Engineer: The target is a bacterial NAD-dependent epimerase/dehydratase family protein: MTTTQHRVLVTGGSGFIAGHCVLQLLDQGYLVRTTVRSLEREAAVRAVLTDAGMVNGDALSFVAADLLSDDGWAEAVDGCDFVLHIASPVRPGIVENEDDVIVPARDGALRVLRAARDAGVKRVVLTSAFHAVGFGHPHSDHTFTEADWSVLNGPGMDAYGRSKVLAERAAWEFAATEGGAVELVTMLPVAVMGPVMGKEISGANHIVQRSLDGAMPGYPDV

The starting design is an 87-residue minibinder: GDDFYFLLTVFVRSNRKKDPGRTFYFFPAPSKDGDKPEVYRFSSSSSSGKLSDELLPFLKIPLIPSKREDIEKLLSSLAKEMVSLLR

Co-folded model of the target and the binder:
């Protein structure tokens, strides 16, 4: 008898979407490691997951790591087969210097990818944002697909949107040149809410993006 | 109309040979029995760019209003898709 049990790193374990991913991975029999910026957060995160119906919680472990630092990432990925990279070091908002959002977003993504490559991780699923698809374009009837990329300096682009484009493009450049055997998958969700065919892309997407970015431990009241 | 919809679109980019990039669409709609809503899933290739050609029949179905529990179910479905992409 041989039982193979895979380990998944989920970054940003205090985030709402990350929490759902952790619950589902544990239910499916994975070993799960998740990151928090400080291990003092572990008890609170476990309490939230327990209240949400966590099973197999003994298969969940925590590592301190922050996307702004190299510290902790080698430990976080050690022995992992897969990485689900959800954590983001940037949030929408007004900034004085665009490099204050672009550099952390790009460097944070590359930090995780390099650690994953060095540890022999098989696949990284990286969350990006719709801001890397549907922004900066002229107004049109075009229906966006995963082949579309936002235009860096086009209408409506801001520092946050540019940070998402540049971080994901850097991730793809890394995968094509330095990634070794690691497969890269990026996932860019968007929620649309409104009248039928009245708002194609721009609707209530902020709910999904804030939940992914970890800015909102729940969702807005409705 | 007065119709209201909630559509979750998921764009996926990939360098995996067997699973190239694609777009998924998730939307809640009532079941035939009406007991509880279902989340329907549809996918299309990146080559078309034509959302209306593949989704138009589903967009004529009244969508469940975006209550808190409907949003939670949709976000749980998003997490399920994120997890499924690991394999």
């Amino acid at each position: 008898m041989t039982t193979t049990q895979h380990r998944v790193l989920v970054t940003g374990g205090s985030g709402f979407i990350a929490g759902h991913c952790v619950l589902q991975l544990l239910d499916q029999g994975y070993l799960v490691r998740t990151t928090v910026r400080s291990l003092e957060r572990e008890a609170a995160v476990r309490a939230v997951l327990t209240d949400a119906g966590m099973v197999n919680g003994d298969a969940l472990s925590f590592v301190a790591a922050d996307l702004l630092s190299d510290d902790g990432w080698a430990e976080a990925v050690d022995g992992c087969d897969f990485v689900l990279h959800i954590a983001s070091p940037v949030r929408p908002g007004i900034v004085e210097n665009e490099d204050d959002v672009i550099v952390p977003a790009r460097d944070g993504a590359l930090r995780v990818l390099r650690a994953a490559r060095d540890a022999g991780v098989k696949r990284v699923v990286l969350t990006s944002a719709f801001h890397a698809v549907g922004f900066g374009h002229p107004h049109s009837d075009h229906t966006f697909t995963e082949a579309d990329w936002s235009v860096l300096n086009g209408p409506g682009m801001d520092a946050y949107g540019r940070s998402k484009v540049l971080a994901e493009r850097a991730a793809w450049e890394f995968a094509a040149t330095e990634g070794g055997a690691v497969e890269l998958v990026t996932m860019l969700p968007v929620a649309v809410m409104g009248p039928v065919m009245g708002k194609e892309i721009s609707g209530a997407n902020h709910i999904v993006q804030r939940s992914l970015d970890g800015a909102m431990p729940g969702y807005p009241d409705v | 109309g007065d119709d209201f919809y909630f559509l979750l679109t998921v764009f996926v980019r990939s360098n995996r040979k067997k699973d190239p990039g694609r777009t998924f669409y998730f939307f809640p709609a009532p079941s035939k029995d009406g007991d509880k809503p279902e989340v329907y899933r549809f996918s299309s290739s990146s080559s078309s760019g034509k959302l209306s050609d593949e989704l138009l029949p589903f967009l004529k179905i009244p969508l469940i209003p975006s209550k808190r529990e409907d949003i939670e179910k949709l976000l749980s479905s998003l997490a399920k898709e994120m997890v499924s992409l690991l394999r």

How does it sit?

Analyst: Every structure and binding outcome here is computed rather than measured. The binder's first strand pairs with a target strand through backbone hydrogen bonds, from target T186 to G194. Along it, binder F11 nestles among target F130, F144 and L188, and binder R13 forms a salt bridge with target E168. The binder's second helix lays L75, A79, M82 and V83 against the target helix carrying I17, C21 and L25.

Engineer: Taking that as the parent sequence, is the R13Q mutant a stronger binder or a weaker one?

Analyst: A weaker one, by prediction. Glutamine keeps the backbone pairing with target T186 and still touches W172, but loses the E168 salt bridge and the hydrogen bonds to the target backbone at A132, E146 and D148. The pose also shifts, suggesting that the long, charged arginine helps anchor it.

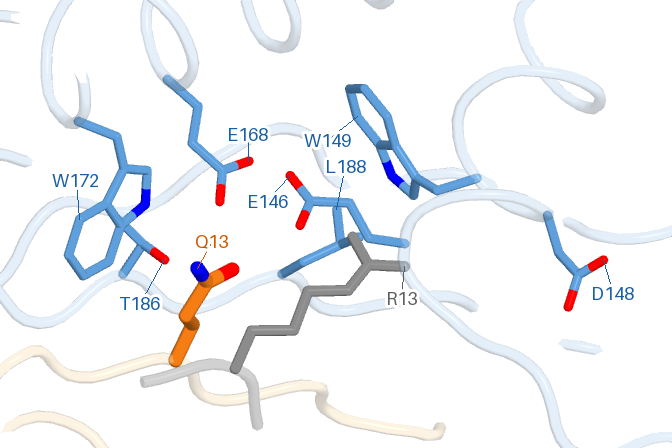
R13Q, with the old side chain gray, the new one orange and target residues blue, including E146, D148, E168 and W172. Throughout, dashed lines are the polar contacts of just the one model drawn; the text counts only contacts that most of the models share.

Engineer: Were the binder to carry S45A and R68K, how would it fare?

Analyst: It is predicted to match the parent sequence, so neither mutation is kept. Binder loop position 45 only grazes target E146 either way. In the second helix, lysine still rests on target Y219 but loses the salt bridge to D221, which therefore seems dispensable.

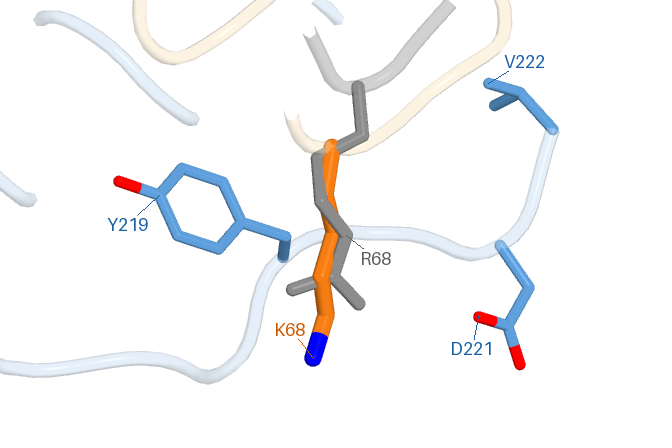
R68K with target Y219, D221 and V222.

Engineer: If we swap in T9I, does the binder hold on any differently?

Analyst: Not really; modelled binding is about the same, and threonine stays. This first-strand position keeps its backbone hydrogen bond and packing with target V190, and isoleucine also reaches V192. Other contacts come and go, and the added hydrophobic surface brings no evident net benefit.

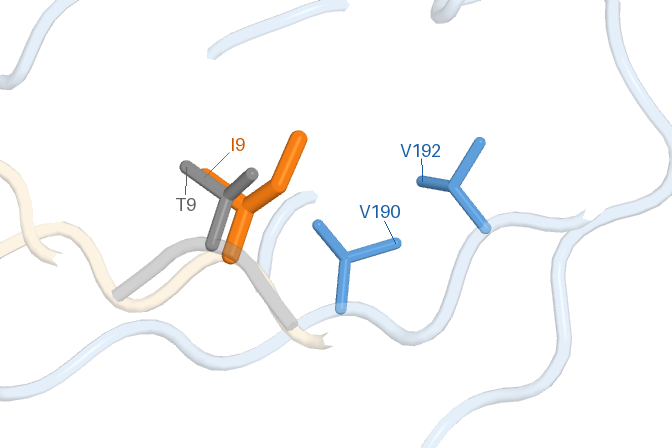
T9I with target V190 and V192.

Engineer: How would R13K with V83F change engagement with the target?

Analyst: It greatly weakens predicted engagement. Lysine preserves the salt bridge to target E168 but loses the hydrogen bonds to the A132 and E146 backbone. On the binder's second helix, the bulkier F83 gives up target C21, keeps L25, and meets Q28 and Y30. Either mutation, or both, could be responsible.

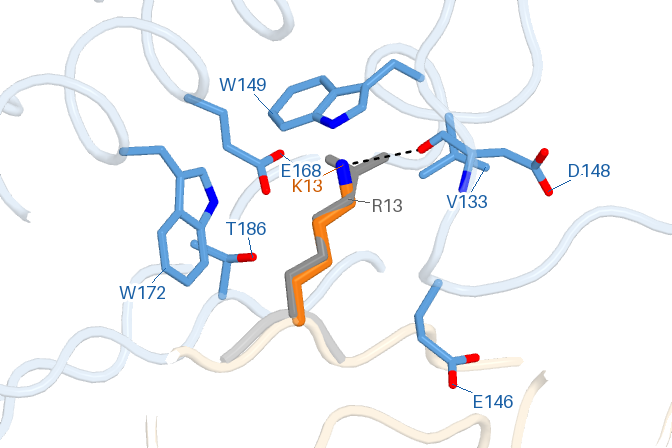
R13K with target E146, D148, W149, E168 and W172.

Engineer: Does F6G with T23I give the target a stronger partner than the parent sequence?

Analyst: Yes, a stronger one in the predictions, and this mutant becomes the parent sequence. Glycine removes the first strand's ring from target A191 and M193, while isoleucine in the second strand drops the hydrogen bonds to target E146. Those losses don't explain a gain. Binder Y5 now lies against target M193 and binder S14 against target V185, so the interface may settle more comfortably, but neither mutation can be credited alone.

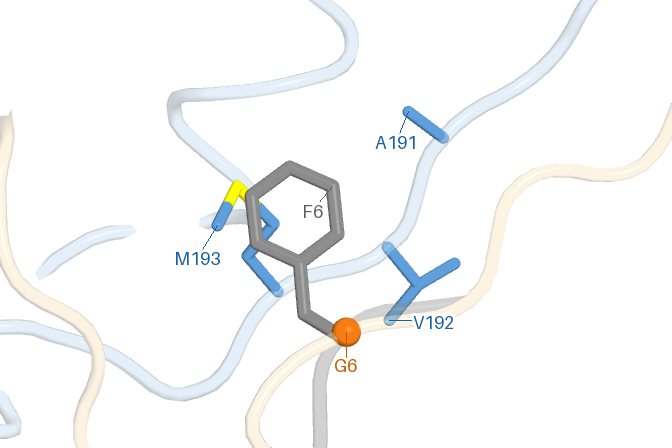
F6G with target A191, V192 and M193.

Engineer: Which describes the mutant with D70I and E72K, stronger or weaker?

Analyst: Weaker than the new parent sequence, as computed. Both positions lie in the second helix. Binder E72 touches target F16 and hydrogen bonds to H20, whereas lysine contacts target Y219 instead. Binder I70 loses a faint contact with target M193. Leaving H20 may matter, though the two mutations aren't separated.

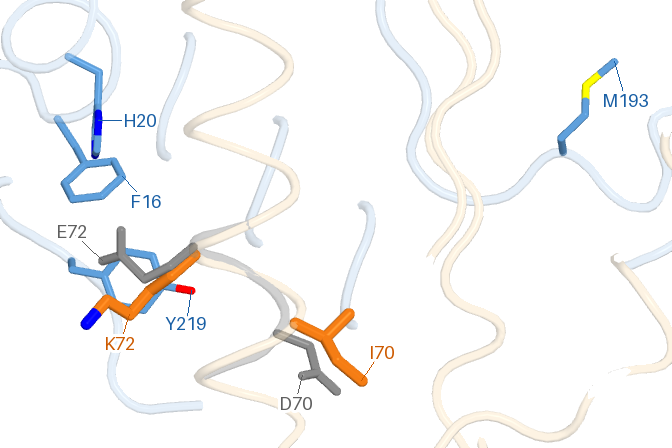
E72K and D70I with target F16, H20, M193 and Y219.

Engineer: How would a binder carrying Y5L and T9I fare?

Analyst: Far worse than the parent sequence, the predictions say. Leucine touches target A191 and M193, but position 5 loses its backbone hydrogen bond to target G194. Binder I9 keeps threonine's contacts with target V190. Since T9I is neutral in the starting design, suspicion falls on Y5L loosening the start of the strand.

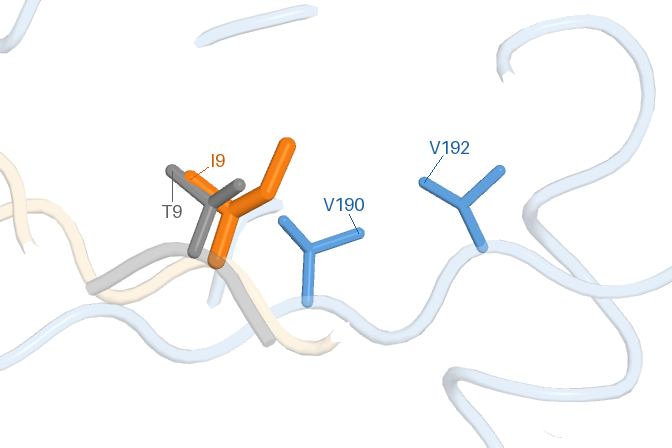
T9I with target V190 and V192.

Engineer: With G6F and G21P swapped in, does the hold change?

Analyst: Yes, the modelled hold weakens. The restored phenylalanine contacts target A191, M193 and A204, while binder Y5 loses M193, hinting that the two rings compete for it. Proline in the second strand removes a marginal contact with target E146 and could also strain a backbone suited to glycine, so the cause remains open.

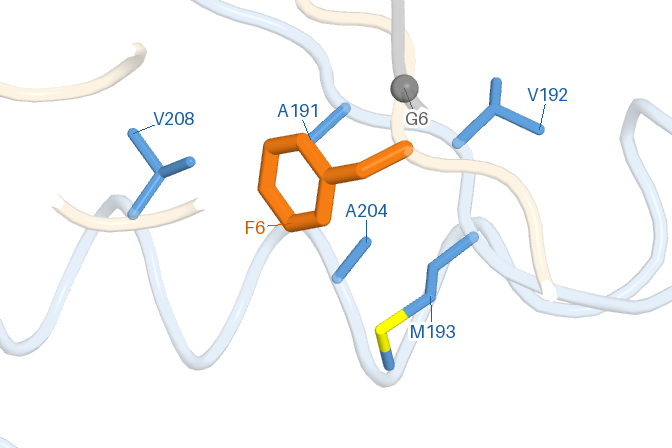
G6F with target A191, M193 and A204.

Engineer: What would F4P with T9I do to engagement?

Analyst: It is expected to weaken sharply. Binder loop position 4 has no lasting target contact before or after, and I9 adds one with target V192. However, binder Y5 loses both its packing against target M193 and its backbone bond to G194. The rigid proline may distort the entry into the strand.

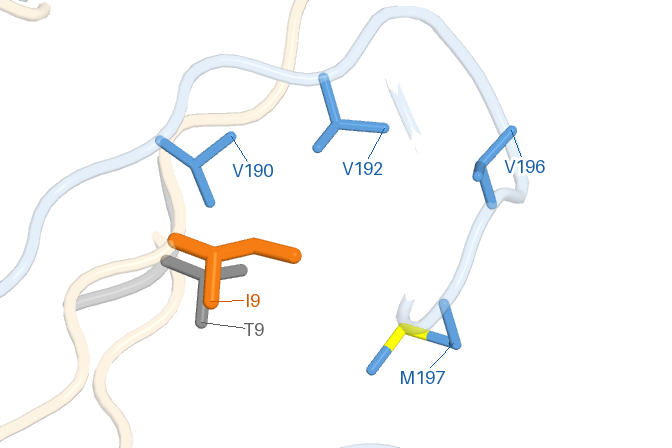
T9I with target V190, V192, V196 and M197.

Engineer: Would F11R make a stronger partner for the target?

Analyst: No, a far weaker one is predicted. Phenylalanine fills a site lined by target F130, F144, T145, E146, L188 and V190. Arginine retains only the backbone pairing with L188. A charged, flexible side chain seems a poor substitute for a ring in this largely hydrophobic pocket.

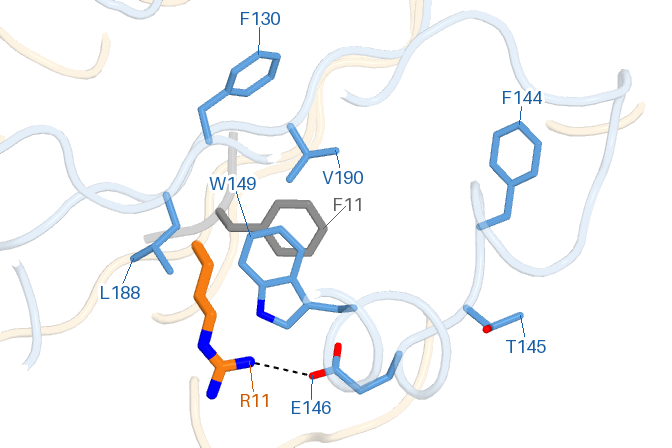
F11R with target F130, F144, L188 and V190.

Engineer: Is the T9D mutant stronger or weaker than the parent sequence?

Analyst: Stronger, as modelled, so T9D joins F6G and T23I in the parent sequence. Aspartate keeps the backbone bond to target V190 but no longer packs against it. Neighbouring binder V10 gains target P189, while binder R22 loses a salt bridge to target E146. These contacts don't readily explain the improvement.

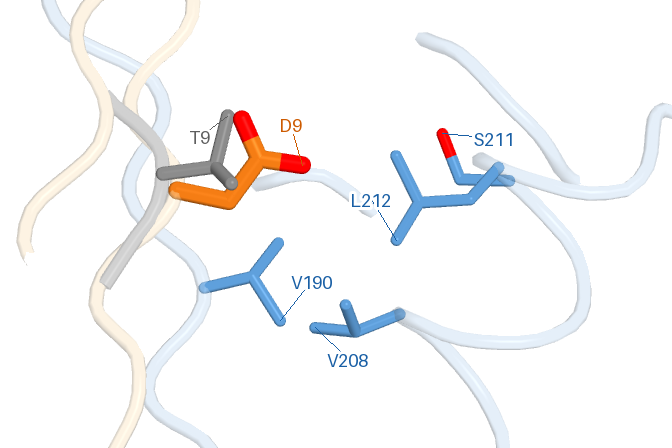
T9D with target V190, V208, S211 and L212.

Engineer: Were that design to carry I64N and I71L, how would it compare?

Analyst: It is expected to bind less well. In the second helix, L71 sits more firmly against target M193 than isoleucine does. But in the preceding binder loop, position 64 loses its light touch on target G194, L63 leaves target M193, and S66 loses a hydrogen bond to G194. Loosening that loop may outweigh the added packing.

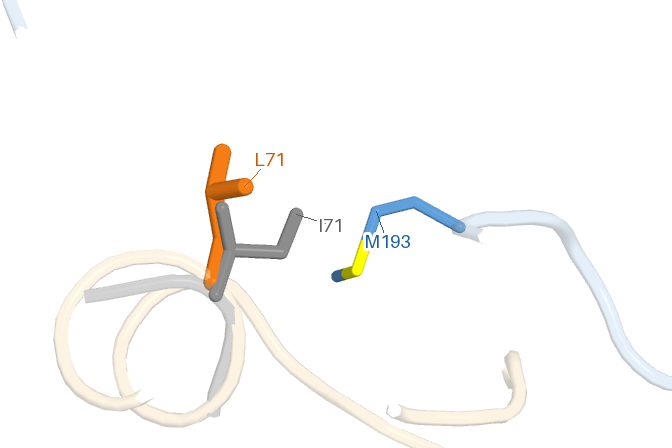
I71L with target M193.

Engineer: If we swap in R13F, is the hold any different?

Analyst: Yes, predicted binding falls steeply, and no reliable bound arrangement emerges, so there are no new contacts to interpret. Phenylalanine cannot supply arginine's salt bridge to target E168 or its side-chain hydrogen bonds. That is presumably the problem, despite the target's aromatic W149 and W172 nearby.

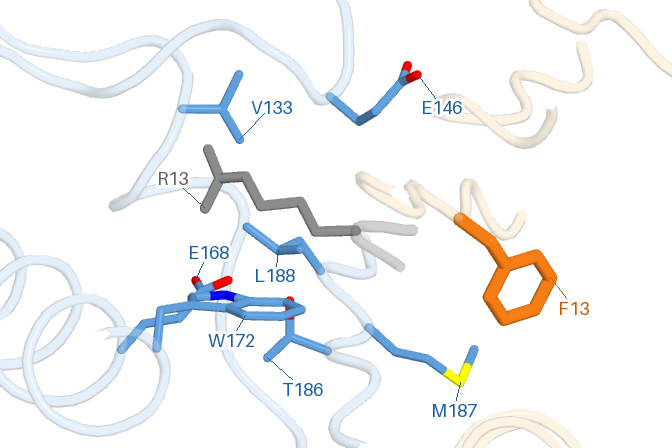
R13F laid onto the parent sequence's pose, with target E146, E168, W172 and L188.

Engineer: How would Y5L alone change engagement?

Analyst: It weakens computed engagement. Here the backbone bond to target G194 survives, but the packing against M193 goes. Leucine does touch M193 in the mutant with Y5L and T9I, which also does poorly, so that contact alone isn't the explanation. Tyrosine may be better at maintaining packing and strand pairing together.

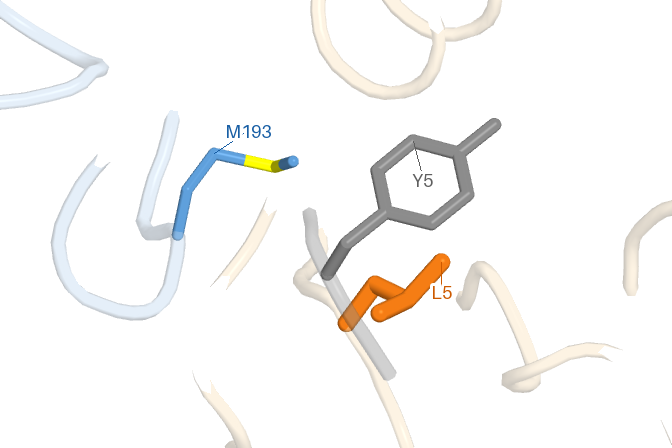
Y5L with target M193.

Engineer: Does L8V with F11Q offer the target a stronger partner?

Analyst: No, a much weaker one, by prediction. Binder position 8 only skims the target with either residue. Farther along the strand, glutamine keeps the backbone bond to target L188 but loses all the ring's packing, including F130 and F144. The resemblance to F11R points to the vacated pocket, although binder Y5 also loses its contacts.

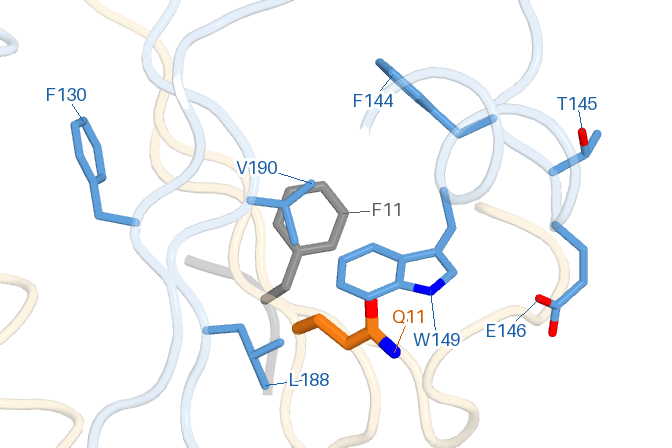
F11Q with target F130, F144, T145, E146 and L188.

Engineer: Which describes F4P alone, a stronger binder or a weaker one?

Analyst: A far weaker one in the predictions, so proline is harmful even without T9I. Binder F4 has no stable target contact, and proline merely brushes target P195, but neighbouring binder Y5 again comes off target M193. That small change hardly explains so large a drop; restricted backbone geometry is a plausible cause.

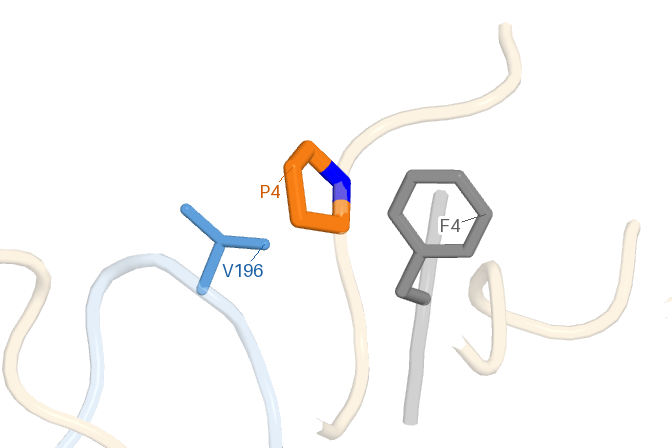
F4P with target V196.

Engineer: Which design comes out best overall?

Analyst: The one carrying F6G, T9D and T23I: GDDFYGLLDVFVRSNRKKDPGRIFYFFPAPSKDGDKPEVYRFSSSSSSGKLSDELLPFLKIPLIPSKREDIEKLLSSLAKEMVSLLR

It is predicted to bind far better than the starting design, with a confidently modelled interface.

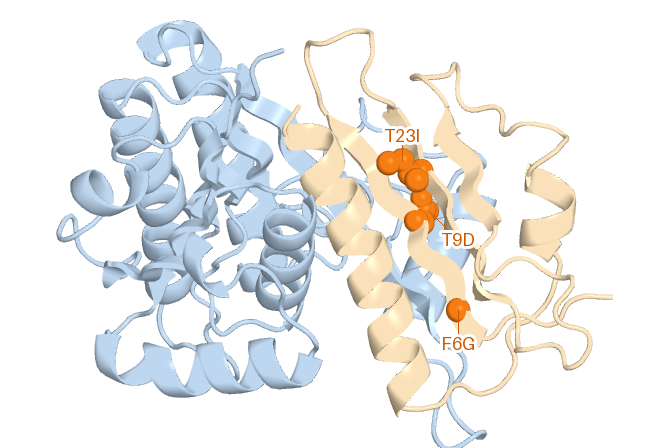
The whole final complex, with the target pale blue, the binder pale orange, and the changes F6G, T9D and T23I as orange spheres.

Engineer: What does this target want from a binder?

Analyst: The predictions favor a strand whose positions 5, 7, 9, 11 and 13 pair with the target backbone from G194 to T186. Position 11 wants phenylalanine in the pocket by target F130 and F144. Position 13 wants arginine, which combines a salt bridge to target E168 with hydrogen bonds to nearby backbone. Tyrosine is preferred to leucine at 5, and aspartate to threonine at 9. Glycine at 6 and isoleucine at 23 are supported as a pair.

The best model also seats the hydrophobic helix face of binder L75, L78, A79, M82, V83, L85 and L86 against target I17, C21, L25 and the adjoining strands, though these positions are mostly untested.

The predictions argue against proline at 4, arginine or glutamine at 11, and replacing R13. They also caution against adding hydrophobic contact for its own sake, since both improved mutants give up direct contacts at the mutated positions.